# A nanobody against the helical face of an Asp23/Gls24 protein

A helical surface that mixes hydrocarbon side chains with small polar groups and carboxylates poses a chemical problem: a binder has to cover the greasy parts without stranding the polar ones, which need new partners as they lose water. The target here, an Asp23/Gls24 family envelope stress response protein from Cytobacillus, presented such a surface.

Target sequence: MRLLDYSNPETKKVTKYIISSIVESNIKYVANSEDEQERITLLKKSSDDVSIFFFEDYIYITAKLSVYAYKGLITDLLIIQKQVMEEIRLFTGLICEGVNLQIEKCMLMAGEKKKDA

Starting nanobody: QVQLVESGGGSVQAGGSLRLSCAASGNVSSLFAMGWFRQGPGKEREGVASIFTKFGFTYYTDSVKGRFTISQDNAKNTIYLQMNSLKPEDTAMYFCAGSQYSRAFKLDEAAVNYWGRGTQVTVSS

Structure prediction before any mutation:
């Protein structure tokens, strides 16, 4: 069952807004909770950093990110991917076949020169 | 900070109905989701229903589907839980929950930021 008519441009706009909100929320939950420095953000802190490709009842998402290098970055990105895919199904009814978290900018924190163990 | 105040609990016979209310105050615009959890005697707290407040999407645990309805009145920053066809196993302390994370929509207790004090619902045979 489709919950939204994705041939409709207004529906596509609302869906993009919902999906970018889900992406930002999961970034905050996984990597940026509490009073910590923002270690992962959307590149421009905007829904424009999120691109959606629609194919039948499937979607593919790309989110452009700015990150700090830290121990656990890759693990956190994988968790974010998984959670975003699960939540998109719940909110939109679409099957999300992929979430590409594209690191466009990577910064080092002071003392972050050694490889993760 | 967000404060949550529940009301509407009480005692009812099996098959009866109750409506719970939860009023949110404070930084309400920070919330993505609100919902209800419950804790029965000797049990762990479990999720009941949630609403994605900005877009109105709802989610229910299986045991209450078709019997309970979550809704909202955004002008009053209030959510409601209409509980119909109540059963003795619905007896519990019901807690309003609020979260700034979309993760809480799936009733993930670890993602809840704010809890109400709870309101008792008792369903007798």
């Amino acid at each position: 069952m489709r919950l939204l008519d994705y041939s409709n441009p207004e529906t596509k706009k609302v869906t993009k807004y919902i999906i970018s909100s889900i992406v930002e929320s999961n970034i905050k939950y996984v990597a940026n909770s509490e009073d910590e420095q923002e270690r992962i953000t959307l590149l421009k802190k905007s829904s424009d950093d999120v691109s959606i490709f629609f194919f039948e009842d499937y979607i593919y998402i790309t989110a452009k990110l700015s990150v700090y290098a830290y121990k656990g970055l890759i693990t956190d990105l994988l968790i974010i991917q998984k959670q975003v895919m699960e939540e998109i199904r719940l909110f939109t009814g679409l099957i999300c076949e992929g979430v590409n978290l594209q690191i466009e900018k990577c910064m080092l924190m002071a003392g972050e020169k050694k490889k993760d163990a | 900070q967000v404060q949550l105040v529940e009301s509407g609990g009480g005692s009812v016979q099996a098959g009866g109905s109750l409506r719970l209310s939860c009023a949110a105050s404070g930084n309400v615009s920070s919330l993505f989701a609100m919902g209800w959890f419950r804790q029965g005697p000797g049990k762990e707290r479990e999720g009941v229903a949630s609403i994605f407040t900005k877009f109105g999407f709802t989610y229910y645990t299986d045991s209450v589907k078709g019997r309970f309805t979550i809704s909202q009145d955004n002008a009053k920053n209030t959510i409601y839980l209409q509980m119909n066809s109540l059963k003795p196993e619905d007896t519990a302390m019901y807690f309003c929950a609020g979260s700034q994370y979309s993760r809480a929509f799936k009733l993930d207790e670890a993602a809840v930021n704010y809890w109400g004090r709870g309101t008792q619902v008792t369903v007798s045979s």

Every structure and every effect on binding came from a predictive model, and none was measured. Numbering runs sequentially along each chain and follows no antibody convention.

In the starting model, CDR2 lay against target Y17, I18, L90 and F91, while CDR3 reached from target S25, K28 and Y29 across E86 and E87 to L90 and F91. Each variant was built on the best design so far, the incumbent, and compared with it.

## The CDR2 aromatics and the front of CDR3

F52->Y/F57->K/R103->S gave a much poorer predicted binder. Binder F52 had packed against target F91, F57 against I18 and F91, and R103 had formed salt bridges with target E86 and E87. The variant could not be placed reliably. Serine cannot replace that charge, and lysine probably suited the hydrophobic patch badly, but their effects were not separated.

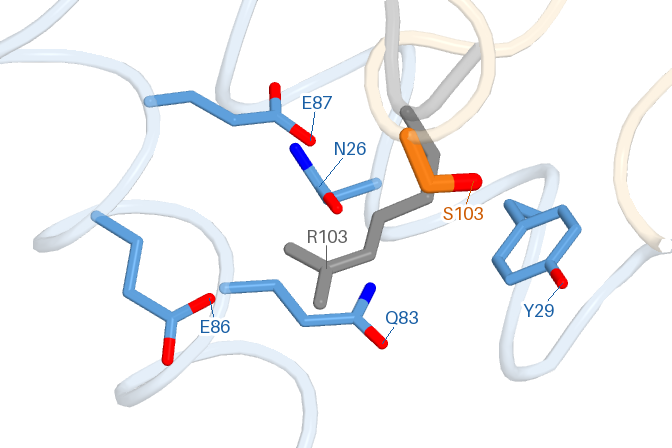
R103->S overlaid on the earlier pose, with the old side chain gray, the new one orange and target residues, including Y29, E86 and E87, blue. Only one of the repeated predictions is pictured each time, with dashes for its possible hydrogen bonds; the text counts only contacts that most of the models share.

With F55->P/F57->Y/Y101->D, computed binding went down sharply, and no dependable pose emerged. Binder F55 had covered target Y17 and I18 alongside F57, and Y101 had rested on target K28 and Y29. Proline removes an aromatic surface and restricts the backbone, while aspartate replaces a broad ring with a short charged group; either could have undone the packing.

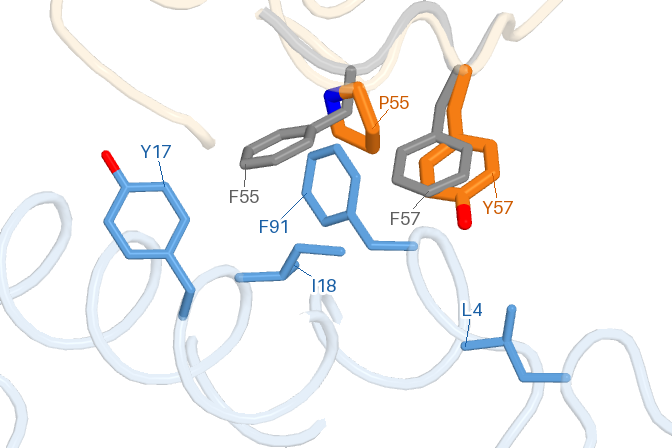
F57->Y and F55->P overlaid on the earlier pose, near target Y17, I18 and F91.

## The rim and center of CDR3

D108->L/E109->K was predicted to be neutral. Binder position 108 only grazed target Y29 with either side chain, and position 109 made no lasting contact, which may explain why even a charge reversal was tolerated. Some contacts elsewhere lapsed, including the salt bridge from binder K106 to target E86. The starting design remained the incumbent.

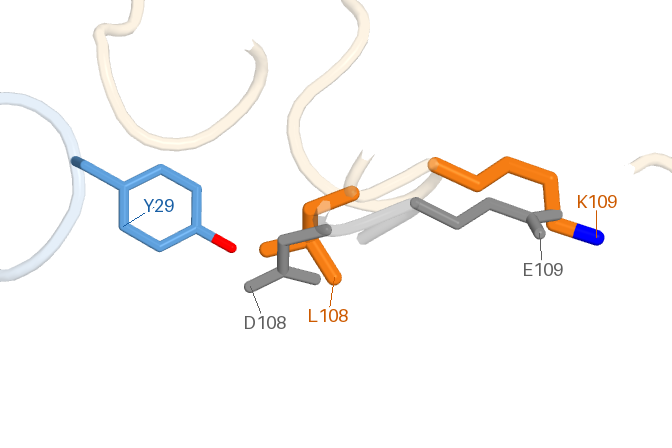
D108->L and E109->K, shown with target Y29.

T53->V/S102->T left computed binding about level and was not kept. Binder position 53 stayed off the target. T102 preserved serine's hydrogen bonds to target S25 and E87 and, with its extra methyl group, added packing against I22 and S25. Any gain may have been offset by losing the hydrogen bond from binder K54 to target Y17 and the salt bridge from R103 to target E86.

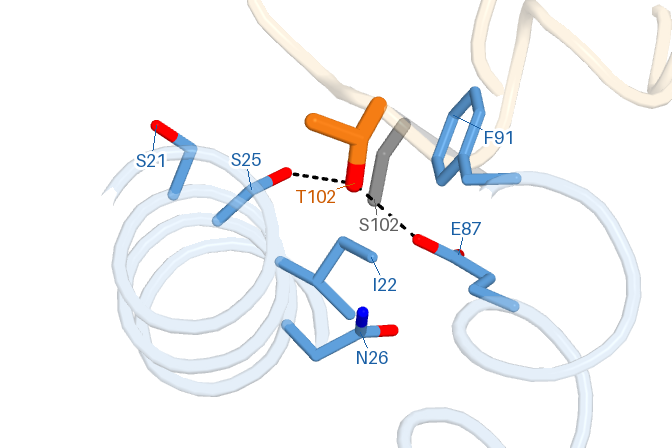
S102->T among target I22, S25, E87 and F91.

## Around target L90 and F91

On F105->R/K106->T, the modelled interface deteriorated severely. Binder F105 had covered target L90 and F91, while K106 had leaned on L90 and paired with E86. No trustworthy pose remained to inspect, but placing a charged guanidinium against hydrophobic side chains was a plausible cause.

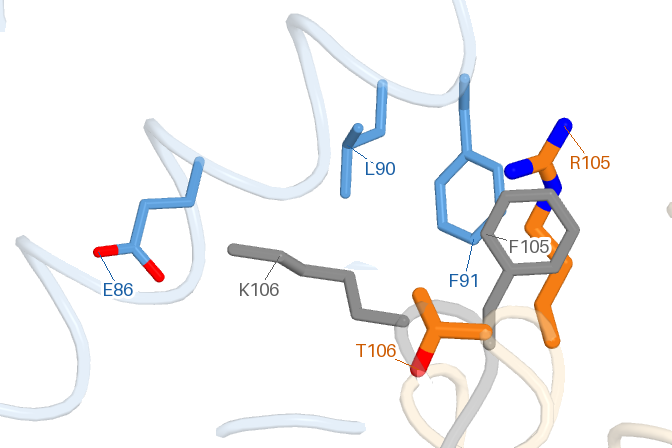
F105->R and K106->T beside target E86, L90 and F91.

F57->L/A110->G produced a better predicted binder and became the incumbent. Binder L57 kept the contact with target F91 but gave up I18, which binder F52 picked up, and F55 extended to target V14. Hydrogen bonds to target Y17 from K54 and to E87 from R103 were lost. Position 110 still only brushed target Y29. The smaller leucine may have let the neighboring rings settle, although glycine could also have contributed through loop shape.

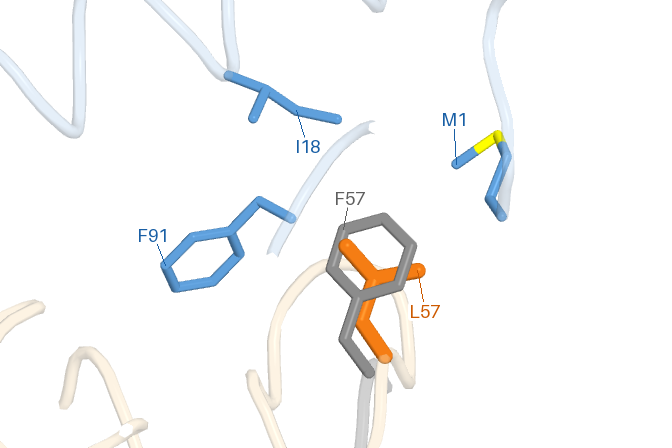
F57->L with target M1, I18 and F91.

Computed binding was essentially unchanged by F32->L/K106->V, so the incumbent stood. In CDR1, F32 had packed against target S21, S25 and F91, whereas L32 scarcely reached S25. Binder V106 held on to target L90 without the salt bridge to E86. Neither that ring nor that charge appeared essential.

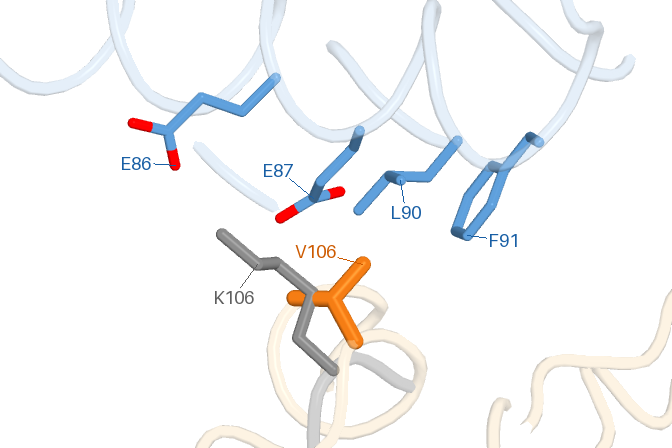
K106->V near target E86, E87, L90 and F91.

## CDR3 across the target helices

S102->T/A104->G was predicted to be strongly deleterious, leaving no credible pose. Binder S102 had hydrogen-bonded to target S25, N26 and E87, while A104 had no stable contact. Since threonine had been tolerated earlier, glycine may have loosened the loop in this background, but the contacts did not explain the result.

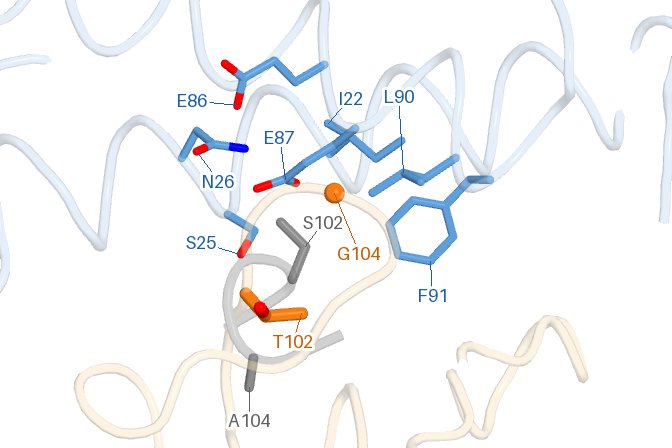
S102->T and A104->G overlaid on the earlier pose, near target S25, N26, E87 and F91.

The variant Y101->W/K106->R was expected to be a much weaker binder. Both new residues kept the old partners, W101 on target K28 and Y29, and R106 on target E86 and L90. The losses lay between them: binder S102 left target F91, and R103 lost its salt bridge to target E86 while gaining a hydrogen bond to Q83. The bulkier side chains may have displaced the center of the loop.

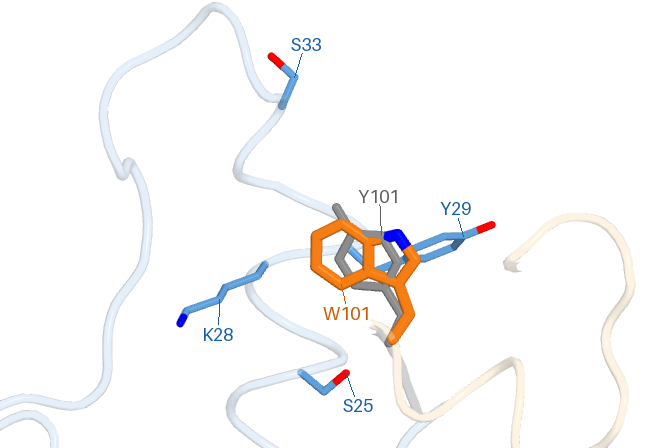
Y101->W beside target S25, K28 and Y29.

Computed binding went down with L57->F/K106->R. The restored binder F57 packed against target I18 in place of F91, R106 reproduced lysine's contacts, and K54 regained its hydrogen bond to target Y17. This fitted a preference for leucine at 57, but equally a cost of arginine at 106, which the preceding variant also carried.

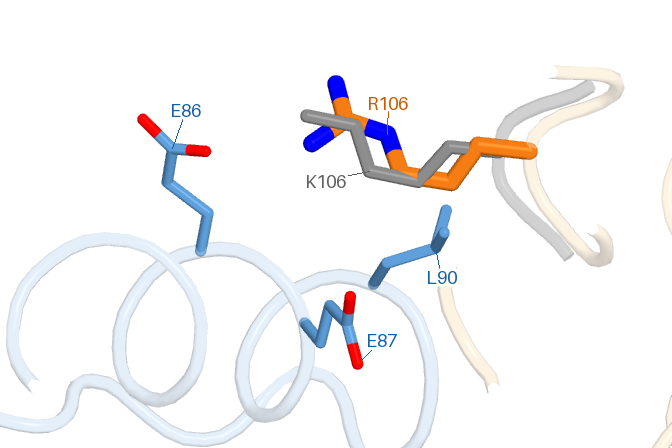
K106->R with target E86, E87 and L90.

Y101->A/R103->Y/A111->Y made a far poorer predicted binder, with no reliable placement. All three original binder residues had packed against target Y29, and R103 had also paired with E86 and E87. The substitutions removed a ring and a positive charge and added bulk where alanine had fitted, so any of them could have been responsible.

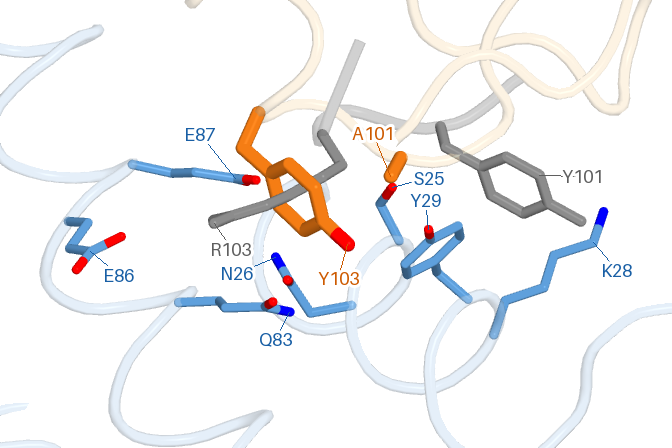
R103->Y and Y101->A near target K28, Y29, E86 and E87.

## The CDR2 flanks and the base of CDR3

The modelled interface deteriorated greatly under F52->R/Y59->E/Q100->Y, and the pose became uncertain. Binder F52 had contacted target I18 and F91, Y59 had lain on target L90, and Q100 had only skimmed target S25. Charges facing this hydrophobic patch probably carried a desolvation cost, though crowding by Y100 could not be excluded.

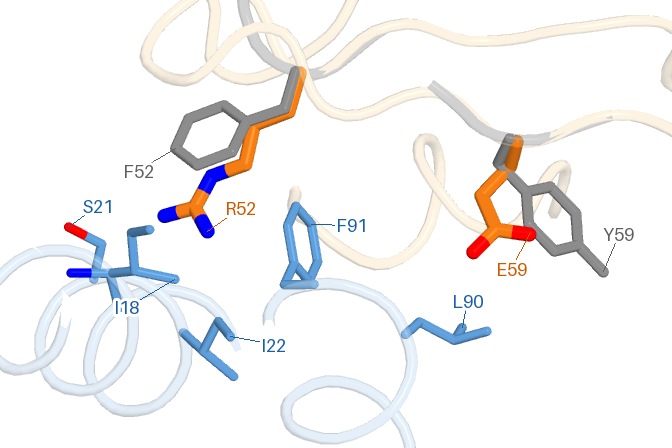
F52->R and Y59->E overlaid on the earlier pose, near target I18, L90 and F91.

## Around target S25, Y29 and E87

With S102->T/K106->V/E109->P, computed binding went up substantially, and all three substitutions were carried forward. Binder T102 added packing against target I22 and S25 and kept the hydrogen bonds to S25 and E87, though not N26. V106 traded the salt bridge for packing against target E87 as well as L90. Elsewhere, binder K54 recovered its hydrogen bond to target Y17, and F32 left S25.

P109 made no steady contact but may have stiffened CDR3 in a useful shape. T102 and V106 had each appeared in neutral variants, so the gain could have come from proline or from the combination.

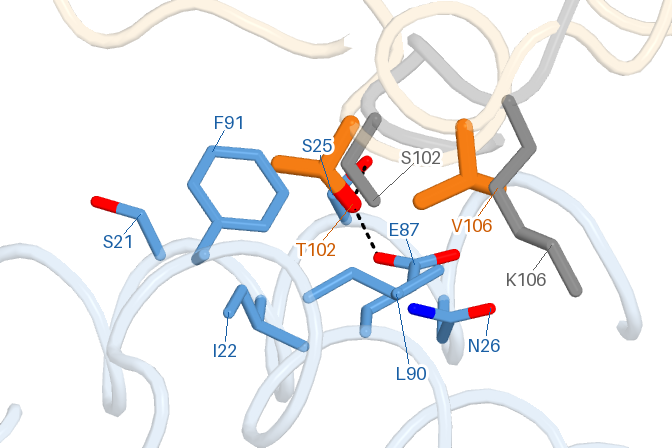
S102->T and K106->V among target I22, S25, E87, L90 and F91.

Y101->F/A111->G was predicted to be neutral and was not adopted. Binder F101 packed against target K28 and Y29 as tyrosine had, suggesting that the ring mattered more than its hydroxyl. G111 largely withdrew from target Y29, perhaps balanced by new contacts such as a hydrogen bond from binder Q100 to target K28.

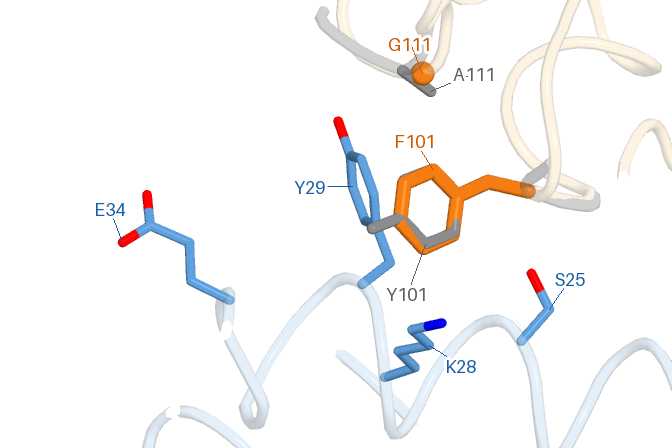
Y101->F and A111->G beside target K28 and Y29.

The modelled interface improved with F32->L/A104->G, which became the incumbent. Binder L32 gave up the ring's packing against target S21 and F91, while T102 gained a contact with S21. G104, like alanine, stayed off the target, and binder K54 lost its hydrogen bond to target Y17. The smaller residues may have let T102 seat more closely. Notably, T102 and G104 together had earlier been predicted to be strongly deleterious, so their effect seemed to depend on the surrounding residues, now L32, V106 and P109.

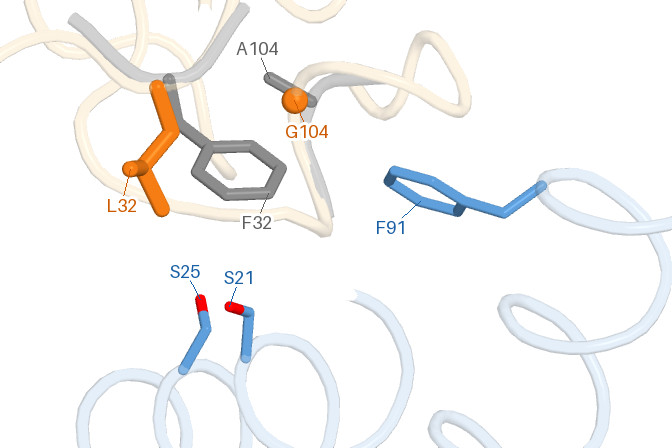
F32->L and A104->G with target S21, S25 and F91.

T102->N/R103->K/A111->M was expected to give a far weaker binder, and no convincing pose was found. Binder T102 had fitted among target S21, I22, S25 and F91, with R103 on E86 and E87 and A111 against Y29. Asparagine changes the hydrogen-bond geometry, lysine keeps the charge without arginine's broad guanidinium, and methionine needs more room. Which mattered most was unresolved.

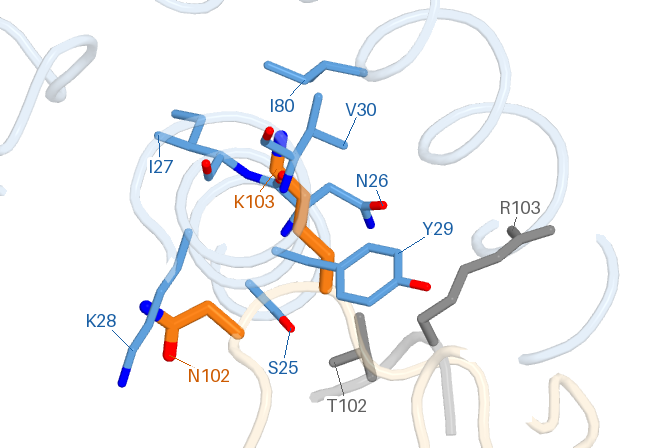
T102->N and R103->K overlaid on the earlier pose, near target S25, N26, K28 and Y29.

After F55->Q/T102->A, computed binding fell steeply, and the binder could not be positioned with confidence. Glutamine replaced the ring that had covered target V14, Y17 and I18, and alanine removed the hydroxyl that had bonded to target S25 and E87. Either loss might have been enough.

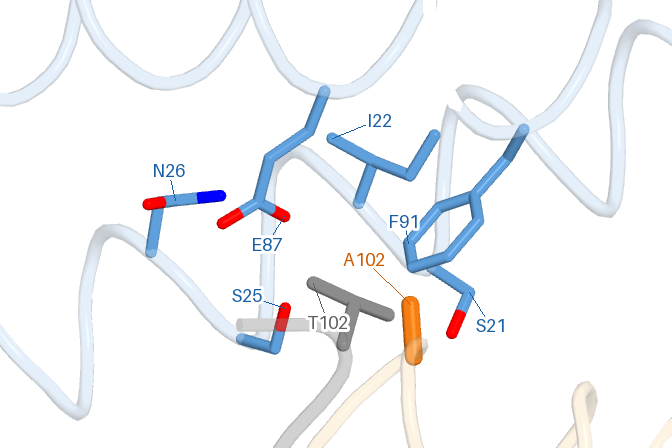
T102->A among target S21, I22, S25, E87 and F91.

## The whole interface

The best design overall carried F32->L/F57->L/S102->T/A104->G/K106->V/E109->P/A110->G. It was a far better predicted binder than the starting nanobody, with a confidently modelled interface.

Final sequence: QVQLVESGGGSVQAGGSLRLSCAASGNVSSLLAMGWFRQGPGKEREGVASIFTKFGLTYYTDSVKGRFTISQDNAKNTIYLQMNSLKPEDTAMYFCAGSQYTRGFVLDPGAVNYWGRGTQVTVSS

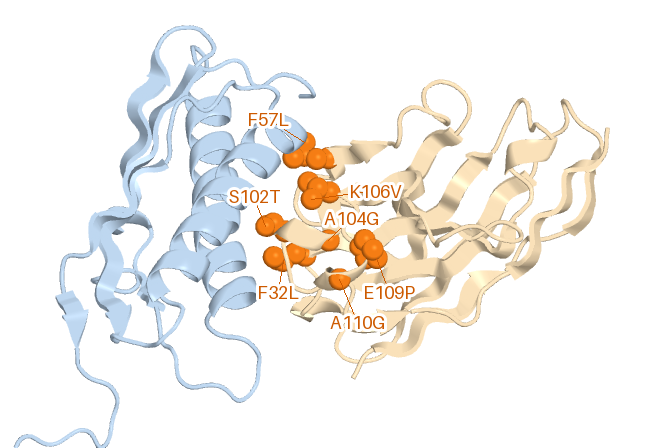
The final complex, with the target pale blue, the binder pale orange and the side chains that differ from the start as orange spheres.

The predictions favored a small polar center surrounded by hydrophobic packing. At binder position 102 they favored a compact hydroxyl side chain, finally threonine, bonding to target S25 and E87 and packing against S21, I22 and F91. Beside it they favored arginine at 103 for target E86 and E87, and a single aromatic ring at 101 for target K28 and Y29.

Around that center, the preferred design kept F52 and F105 on target F91, F55 on target V14, Y17 and I18, and Y59 on target L90. Valine sufficed at 106. Leucine at 32 and 57, proline at 109 and glycine at 104 and 110 accompanied predicted gains, possibly through fit and loop shape, and G110 ended with a backbone hydrogen bond to target Y29.

The predictions disfavored variants that put charged or polar residues in place of the hydrophobic rings, replaced R103, removed the hydroxyl at 102, or enlarged positions 101, 106 or 111. Because substitutions always came in groups, these preferences are best applied as combinations and rechecked whenever the surrounding loop changes.